Substitutions in a nanobody designed against a Streptomyces proline-rich protein

The target, proline-rich protein from Streptomyces (possibly one domain of it): MVGSPSLPATPFSLPLPRRPLAPEDRGRRWVRRWYEDELGWATAPGAPVRLVLGDRFDVLDMPLAAGLAALRHLGPASPAAAQGDRMRLPVAVGGAEELPGLLEWLEWGALDLGLVGLGAGTLIDAPLLPGAPLVGGLGPRGAAVWVRPPVPGREVESSLPALSALGGAGDAPDLVRLVTTAATECHRLRLRGTATRRPVRL

The starting nanobody, numbered sequentially along its chain: EVQLVESGGGLVQAGGSLRLSCAASGSTSSILLSRWYRQAPGKQRELVASITVGDTPWYVDSVKGRFTISRDNAENTLYLQMNSLKPEDTAVYYCWDLLGDPDNEYYWGQGTQVTVSS

Here is the predicted structure of the unmutated complex.
């Protein structure tokens, strides 16, 4: 039995190269295989490892503070990633295209919320897996991380928020509800002005 | 700049418990990911446990069931509860935080010694 995707072990079913790879190269190869084999998500060549959007999933990108606040209103199956001061929520393919119309319909269309749909033609840094070493992620943006990891396996796309014309299957999260929540939290953040108040002293 | 200060290390008999703390100071940003690492003499530093801002923990197999990672966001303090300690847990333990700020900065603590006597 191949090992669990959530464990930090090298899968015994993967062949090792004849000559040793550098540790960073082995880590990136393992990460690529995990995303491609366990989730079915394509990766782009190079370093750092990046995920290809628009084929198996799109992303809603928003300020981190808004995304963290929005998470408590979403179901536990709604995956979430973060990098720097941004939250990235995977959604079903097409969600990036639907976002502007949903915002207009919800009467947010005149406001700059900092809520952006990312789809085909876009890459994001692949979030660090729980037991993964720190591979090449120490640049200005550092590592992306899973705040709430996606459910492993090929069925991950059915767990992503999706537009449902008539309330559909009922198991997948509702994209309209997600966008409503996210836009509200982005607006609340905007109304409070800056999030850069000086920290409380020790 | 963020400073990470570990505490709670010490000498303990096998089977005993320790609770490590790592206080983060100087940050207004969320901490996206916190990790405990350890380094035994003559060995490479290894990941022991992690916890995300979403409160999702992970543990290396050798400590599962014995160690518990947690974070108190109000006090900005990371914890590692270590139960049923074994001599092979002897190491310097380091905390590591990754910030959710535009620079996505990370910081290491200075380390705290844990010694488990047989």
């Amino acid at each position: 039995m191949v090992g669990s995707p959530s464990l930090p072990a090298t899968p015994f079913s993967l062949p090792l190269p004849r000559r040793p790879l550098a540790p960073e190269d082995r880590g990136r190869r393992w990460v690529r295989r995990w995303y491609e084999d366990e989730l079915g998500w394509a990766t782009a060549p190079g370093a750092p490892v990046r995920l290809v959007l628009g084929d198996r999933f799109d992303v809603l990108d928003m300020p981190l503070a808004a995304g963290l606040a929005a998470l408590r209103h979403l179901g536990p199956a709604s995956p979430a990633a973060a990098q720097g001061d941004r939250m990235r929520l995977p959604v079903a393919v097409g969600g990036a295209e639907e976002l502007p119309g949903l915002l207009e319909w919800l009467e947010w269309g005149a406001l700059d919320l900092g809520l952006v749909g990312l789809g085909a033609g876009t890459l994001i840094d692949a979030p660090l897996l729980p037991g993964a070493p720190l591979v090449g992620g120490l640049g200005p943006r550092g590592a992306a991380v899973w705040v709430r990891p996606p459910v492993p396996g090929r069925e991950v796309e059915s767990s992503l928020p999706a537009l449902s014309a008539l309330g559909g299957a009922g198991d997948a999260p509702d994209l309209v509800r997600l966008v409503t929540t996210a836009a509200t939290e982005c607006h609340r953040l905007r109304l409070r002005g800056t999030a850069t108040r000086r920290p409380v002293r020790l | 700049e963020v400073q990470l200060v570990e505490s709670g290390g010490g000498l303990v008999q096998a089977g005993g418990s320790l609770r490590l703390s790592c206080a983060a100071s100087g940050s207004t940003s969320s901490i996206l990911l916190s990790r405990w690492y350890r380094q035994a003499p003559g060995k490479q530093r290894e990941l022991v446990a992690s916890i995300t801002v979403g409160d999702t923990p992970w543990y290396v197999d050798s400590v599962k069931g014995r160690f518990t990672i947690s974070r108190d966001n109000a006090e900005n303090t990371l914890y590692l509860q270590m139960n049923s300690l074994k001599p092979e847990d002897t190491a310097v333990y380091y905390c590591w935080d990754l910030l959710g700020d535009p620079d996505n900065e990370y910081y290491w603590g200075q380390g705290t010694q844990v010694t488990v006597s047989s």

All structures and binding outcomes here come from computation, not from experiment.

1. What happens when the binder takes T28L and R35L, both in CDR1? Result: Computed binding goes down sharply, and the starting design stays as the template. Binder Arg35 hydrogen-bonds to the backbone of target Pro130 and Ala132, whereas Thr28 has no stable partner. A leucine side chain cannot make those bonds, which may explain the drop, but the variant cannot be placed reliably and neither substitution is tested alone.

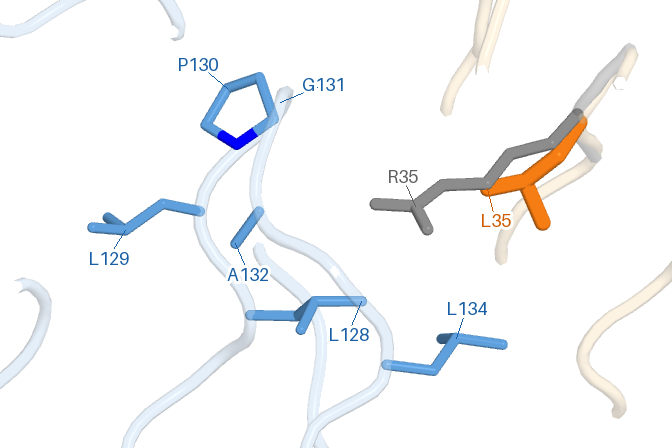
R35L is overlaid on the template's pose near target Pro130, Gly131 and Ala132, with the old side chain gray, the new one orange and target residues blue. In every panel, a dashed line is a polar contact in that particular model; only those that persist from model to model count as bonds in the text.

2. What does G54V do in CDR2? Result: The variant is predicted to bind better and becomes the template. Binder Gly54 only grazes Val147, on a target strand, while valine packs against it. The added hydrophobic contact seems to outweigh the loss of packing between binder Thr56 and target Pro149.

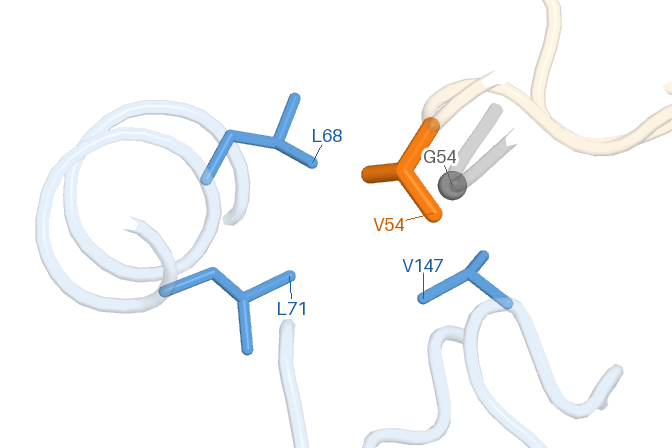
G54V is shown with target Leu68, Leu71 and Val147.

3. How does Y106K in CDR3 fare? Result: It underperforms in silico and is dropped. Binder Tyr106 lies along the target loop from Leu138 to Gly142. Lysine finds no lasting contact there, and binder Val53 also loses target Leu68. A broad ring probably suits this loop better than a flexible, positive side chain, especially near target Arg141.

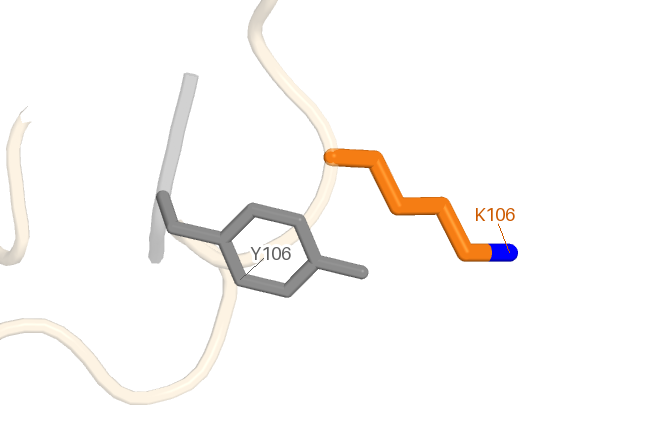
Y106K is shown with the old binder superposed on the new pose.

4. Suppose S30E in CDR1 comes with G100F in CDR3: what follows? Result: The pair is predicted to be very harmful, so the template stands. Binder Ser30 brushes the target's helical Leu64 and Leu68, and glutamate loses even that. Phe100 packs against target Leu64 and Ala65, more than glycine manages, but binder Leu32 loses target Ala82 and Val145, and binder Val53 loses target Leu68. The ring may crowd neighbouring contacts, or the charge may suit the hydrophobic helix poorly.

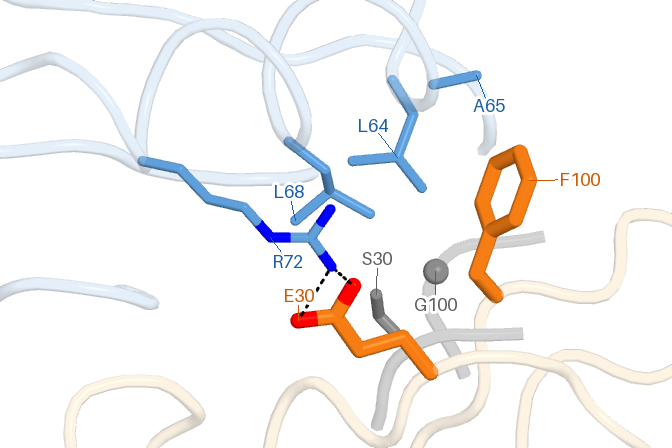
G100F and S30E appear near target Leu64, Ala65 and Leu68, with the old binder superposed on the new pose.

5. Does shortening an acidic side chain in CDR3, through E105D, matter? Result: It is predicted to be harmless but brings no gain, and the template keeps glutamate. Binder Glu105 makes only glancing contact with target Arg141, and aspartate has no consistent partner, so little seems to be at stake in this pose.

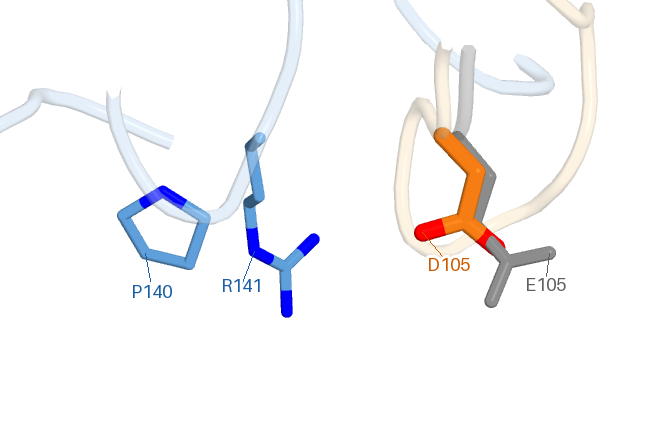
E105D is shown with target Pro140 and Arg141.

6. What about L32A in CDR1 together with T52R in CDR2? Result: The variant is predicted to bind far worse and is set aside. In the template, binder Leu32 sits against target Leu64, Ala82 and Val145, while binder Thr52 packs against target Val147 and hydrogen-bonds to its backbone. Alanine could leave a gap and arginine could be too long, but without a dependable model of the complex these remain guesses.

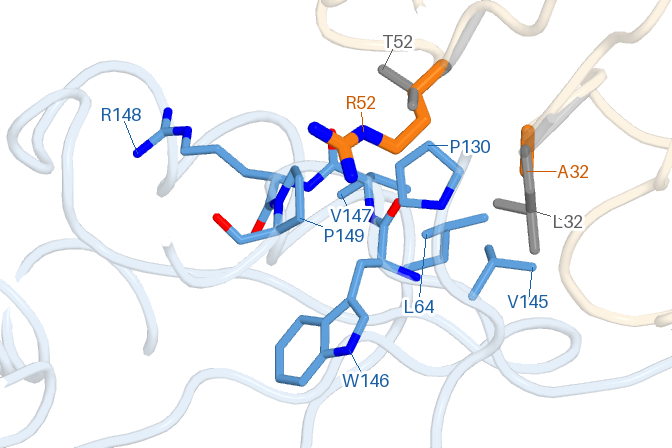
L32A and T52R are overlaid on the template's pose near target Leu64, Val145 and Val147.

7. How does the binder respond to S30I and I31V in CDR1, plus N104G in CDR3? Result: Computed binding goes up, and all three enter the template. The pose shifts, and binder Ile30 rests against target Leu64 and Leu68, which serine hardly reaches. Binder position 31 has no regular contact before or after. Gly104 gives up asparagine's packing and its hydrogen bond to target Ala143, yet keeps the backbone-to-backbone bond with target Gly142. Better hydrophobic cover of the helix is a plausible cause, though no substitution is isolated.

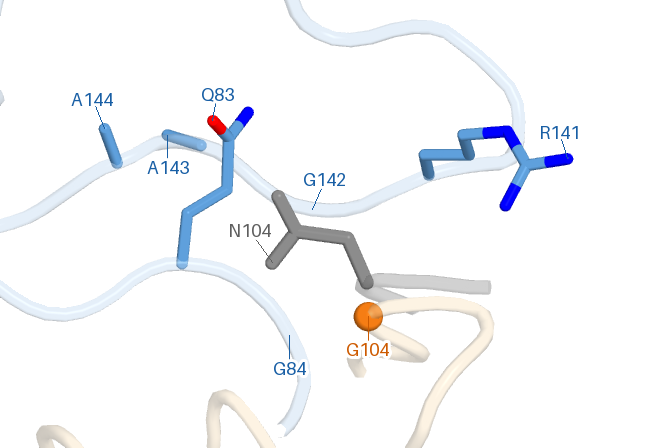
N104G is shown with target Gln83, Gly84, Gly142 and Ala143.

8. What comes of pairing L32E in CDR1 with G104I in CDR3? Result: The variant underperforms badly in silico and is not kept. It has no trustworthy pose, so only the old contacts guide us. Glutamate would put a charge where binder Leu32 meets the nonpolar target residues Leu64, Ala82 and Val145. Isoleucine would add branched bulk where the backbone of binder Gly104 bonds to target Gly142. Either could be responsible.

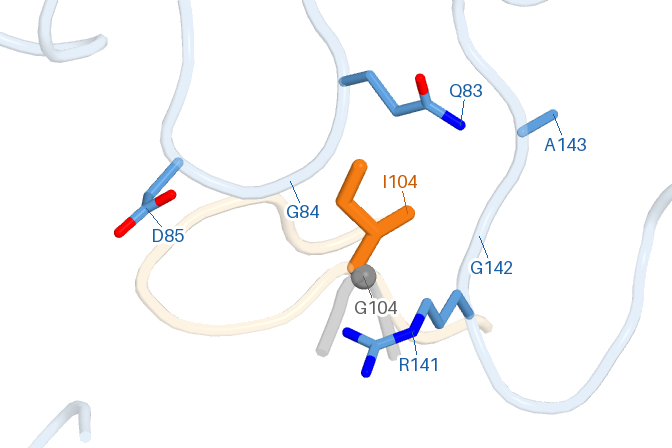
G104I is overlaid on the template's pose near target Gly84, Arg141 and Gly142.

9. Where do L33V in CDR1 and E105D in CDR3 lead together? Result: This variant outperforms the template in silico and replaces it. Binder residue 33 only skims target Val145 in either form, but the pose moves and Asp105 forms a salt bridge with target Arg141, where Glu105 has no firm contact. In the binder's framework, Tyr37 gains packing and a hydrogen bond to the backbone of target Gly137, and Leu47 moves from target Gly131 to Pro130. Binder Leu32 loses target Val145, and binder Arg35 loses its bond to target Ala132. Since E105D alone is neutral in variant 5, its salt bridge probably depends on the surrounding sequence and pose.

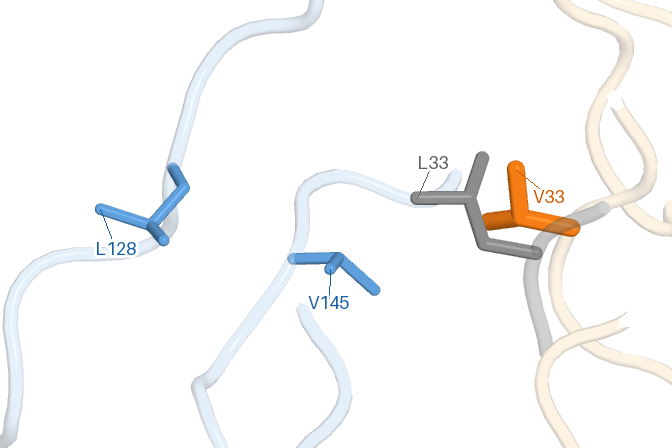
L33V is shown with target Leu128 and Val145.

10. What is the effect of L32G in CDR1 with D103Y in CDR3? Result: Computed binding goes down steeply, leaving the template unchanged. Glycine removes the binder side chain that meets target Leu64 and Ala82, while tyrosine replaces an aspartate that just grazes target Arg141 and Gly142. Losing Leu32 is the likelier cause, in line with variants 6 and 8, but again the complex cannot be modelled with confidence.

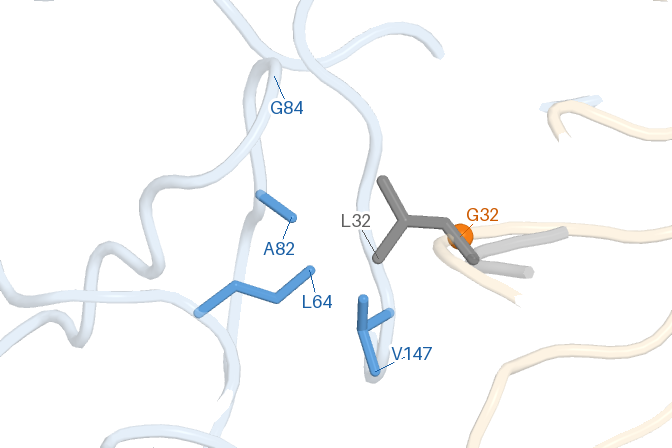
L32G is overlaid on the template's pose near target Leu64, Ala82 and Val147.

11. How do two aromatic substitutions, I30Y in CDR1 and V54W in CDR2, turn out? Result: Together they are predicted to be strongly harmful, and neither is kept. Binder Ile30 fits against target Leu64, Ala65 and Leu68, whereas tyrosine only brushes Leu68. Trp54 leaves valine's partner, target Val147, for target Leu68, Leu71 and Arg72. The pose shifts, parting binder Tyr37 from target Gly137 and binder Trp96 from target Leu138. The rings may be too large to let the binder hold helix and loop at once.

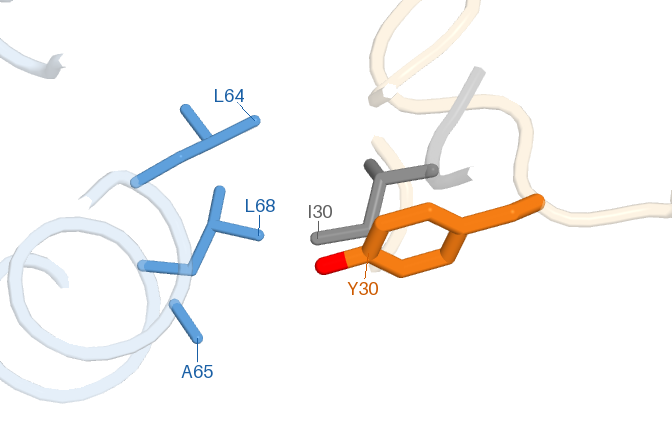
I30Y is shown with target Leu64, Ala65 and Leu68.

12. And what of I30G in CDR1 with Y106I in CDR3? Result: The variant is predicted to bind worse, so the template stays. Glycine loses all of binder Ile30's contact with the target helix. Binder Tyr106 lies against target Leu138 and Arg141, but isoleucine scarcely reaches Leu138. As the pose moves, binder Tyr37 and Trp96 again lose target Gly137 and Leu138, respectively. Both substitutions remove packing, so both may contribute.

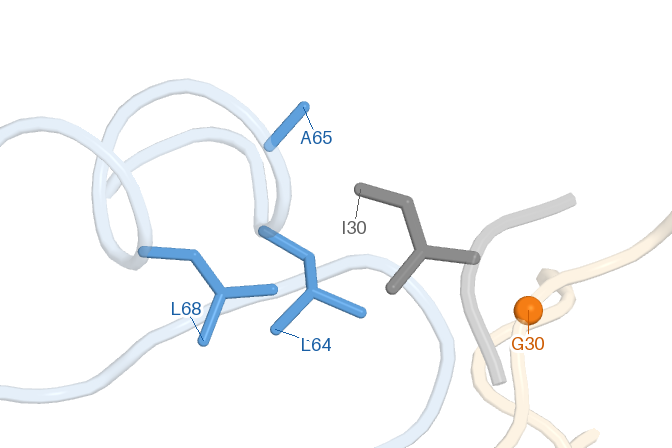
I30G is shown with target Leu64, Ala65 and Leu68.

13. What does D105L in CDR3 do by itself? Result: Computed binding goes down, and aspartate is retained. The salt bridge to target Arg141 disappears, and leucine finds no replacement partner. In the altered pose, binder Leu32 regains target Val145 and binder Arg35 bonds to the backbone of target Pro130 and Ala132, but binder Tyr37 and Leu47 lose their gains from variant 9. This suggests that the charge pair helps to hold the template's pose.

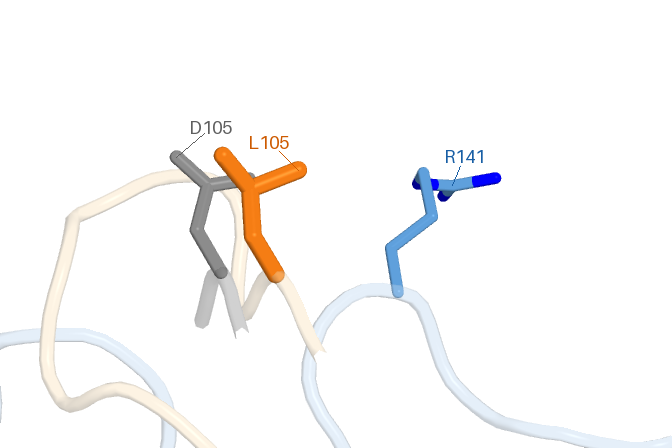
D105L is shown with target Arg141.

14. How does T52N, an exchange of polar residues in CDR2, compare? Result: It is predicted to be harmful and is not adopted. Binder Asn52 keeps the hydrogen bond to the backbone of target Val147 but loses threonine's packing against that residue. The binder resettles, gaining some contacts while its Leu47 and Trp96 lose target Pro130 and Leu138, respectively. Threonine's advantage may be that it offers both a hydroxyl for bonding and a methyl for packing.

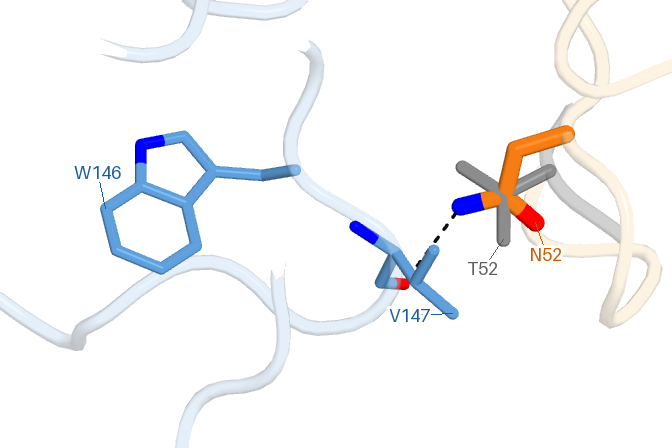
T52N is shown with target Trp146 and Val147.

15. What if CDR3 takes G100S, D101N and G104N at once? Result: The trio underperforms in silico, and the template is kept. Binder Asn104 packs against target Gly84 and bonds to its backbone, where glycine makes only light contact, and binder position 100 remains marginal. Asn101, however, loses the backbone-to-backbone bond that Asp101 makes with target Asp85, and binder Pro102 comes away from Asp85 too. These losses seem to outweigh the gain at Gly84, though no single substitution can be blamed.

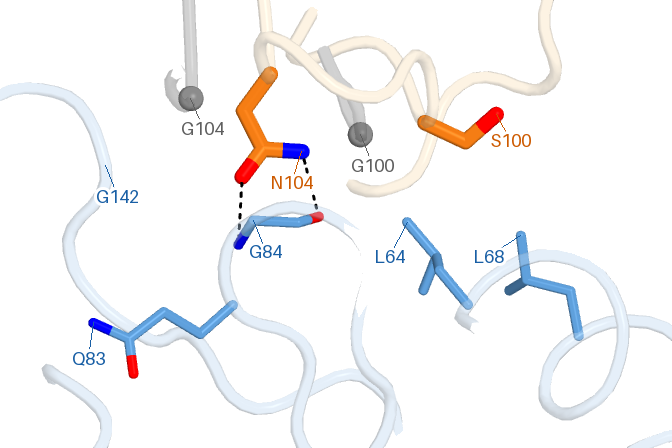
G104N and G100S are shown with target Leu64, Gly84 and Gly142.

16. What do L32Y, T56V and Y106N, one in each CDR, do together? Result: The variant is predicted to bind worse and is discarded. Binder Tyr32 keeps target Ala82, adds Val145 and Val147 and bonds to the backbone of Gly84 and Ala143, but gives up Leu64. Binder Val56 loosens threonine's contact with target Pro149, and Asn106 keeps target Leu138 but loses Arg141. The pose shifts, trading the binder's Tyr37 contact with target Gly137 and Leu47 contact with target Pro130 for others nearby. Extra contacts at one position need not improve the whole interface.

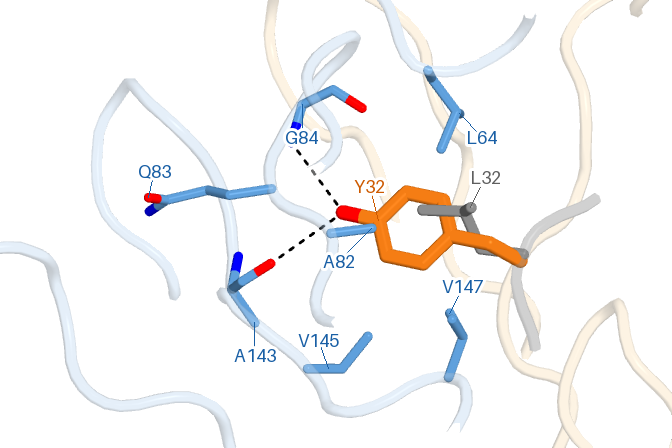
L32Y is shown with target Leu64, Ala82, Gly84, Ala143, Val145 and Val147.

The best design is variant 9, which carries S30I, I31V, L33V, G54V, N104G and E105D. It is predicted to bind far better than the start, and its interface is modelled with confidence.

Its sequence: EVQLVESGGGLVQAGGSLRLSCAASGSTSIVLVSRWYRQAPGKQRELVASITVVDTPWYVDSVKGRFTISRDNAENTLYLQMNSLKPEDTAVYYCWDLLGDPDGDYYWGQGTQVTVSS

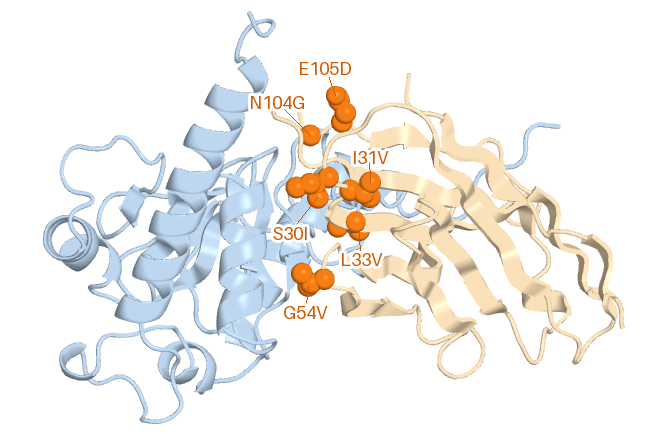
The whole final complex shows the target in pale blue, the binder in pale orange and the side chains that differ from the start as orange spheres.

What, then, does this target want from a binder? The predictions favor medium-sized aliphatic side chains against its helix and strands: binder Ile30 on target Leu64, Ala65 and Leu68, binder Leu32 on target Leu64 and Ala82, and binder Val53 and Val54 on target Val147. Beside them, they favor a threonine at binder position 52, which both packs and hydrogen-bonds.

Along the target's loops, the predictions favor aromatic rings and well-placed polar groups. Binder Tyr37, Trp96, Tyr106 and Trp108 gather around target Leu138, binder Leu47 and Trp58 cover target Pro130, and binder Asp105 pairs with target Arg141. Binder Asp101 and Pro102 hold target Asp85. Several of these residues are never varied, so their importance is read from the model alone.

The predictions disfavor lysine at binder position 106, leucine at 105 and asparagine at 52. With less certainty, because the substitutions come in groups, they also argue against replacing Leu32 or Arg35, putting charge or glycine at 30, and adding large rings at 30, 54 or 100.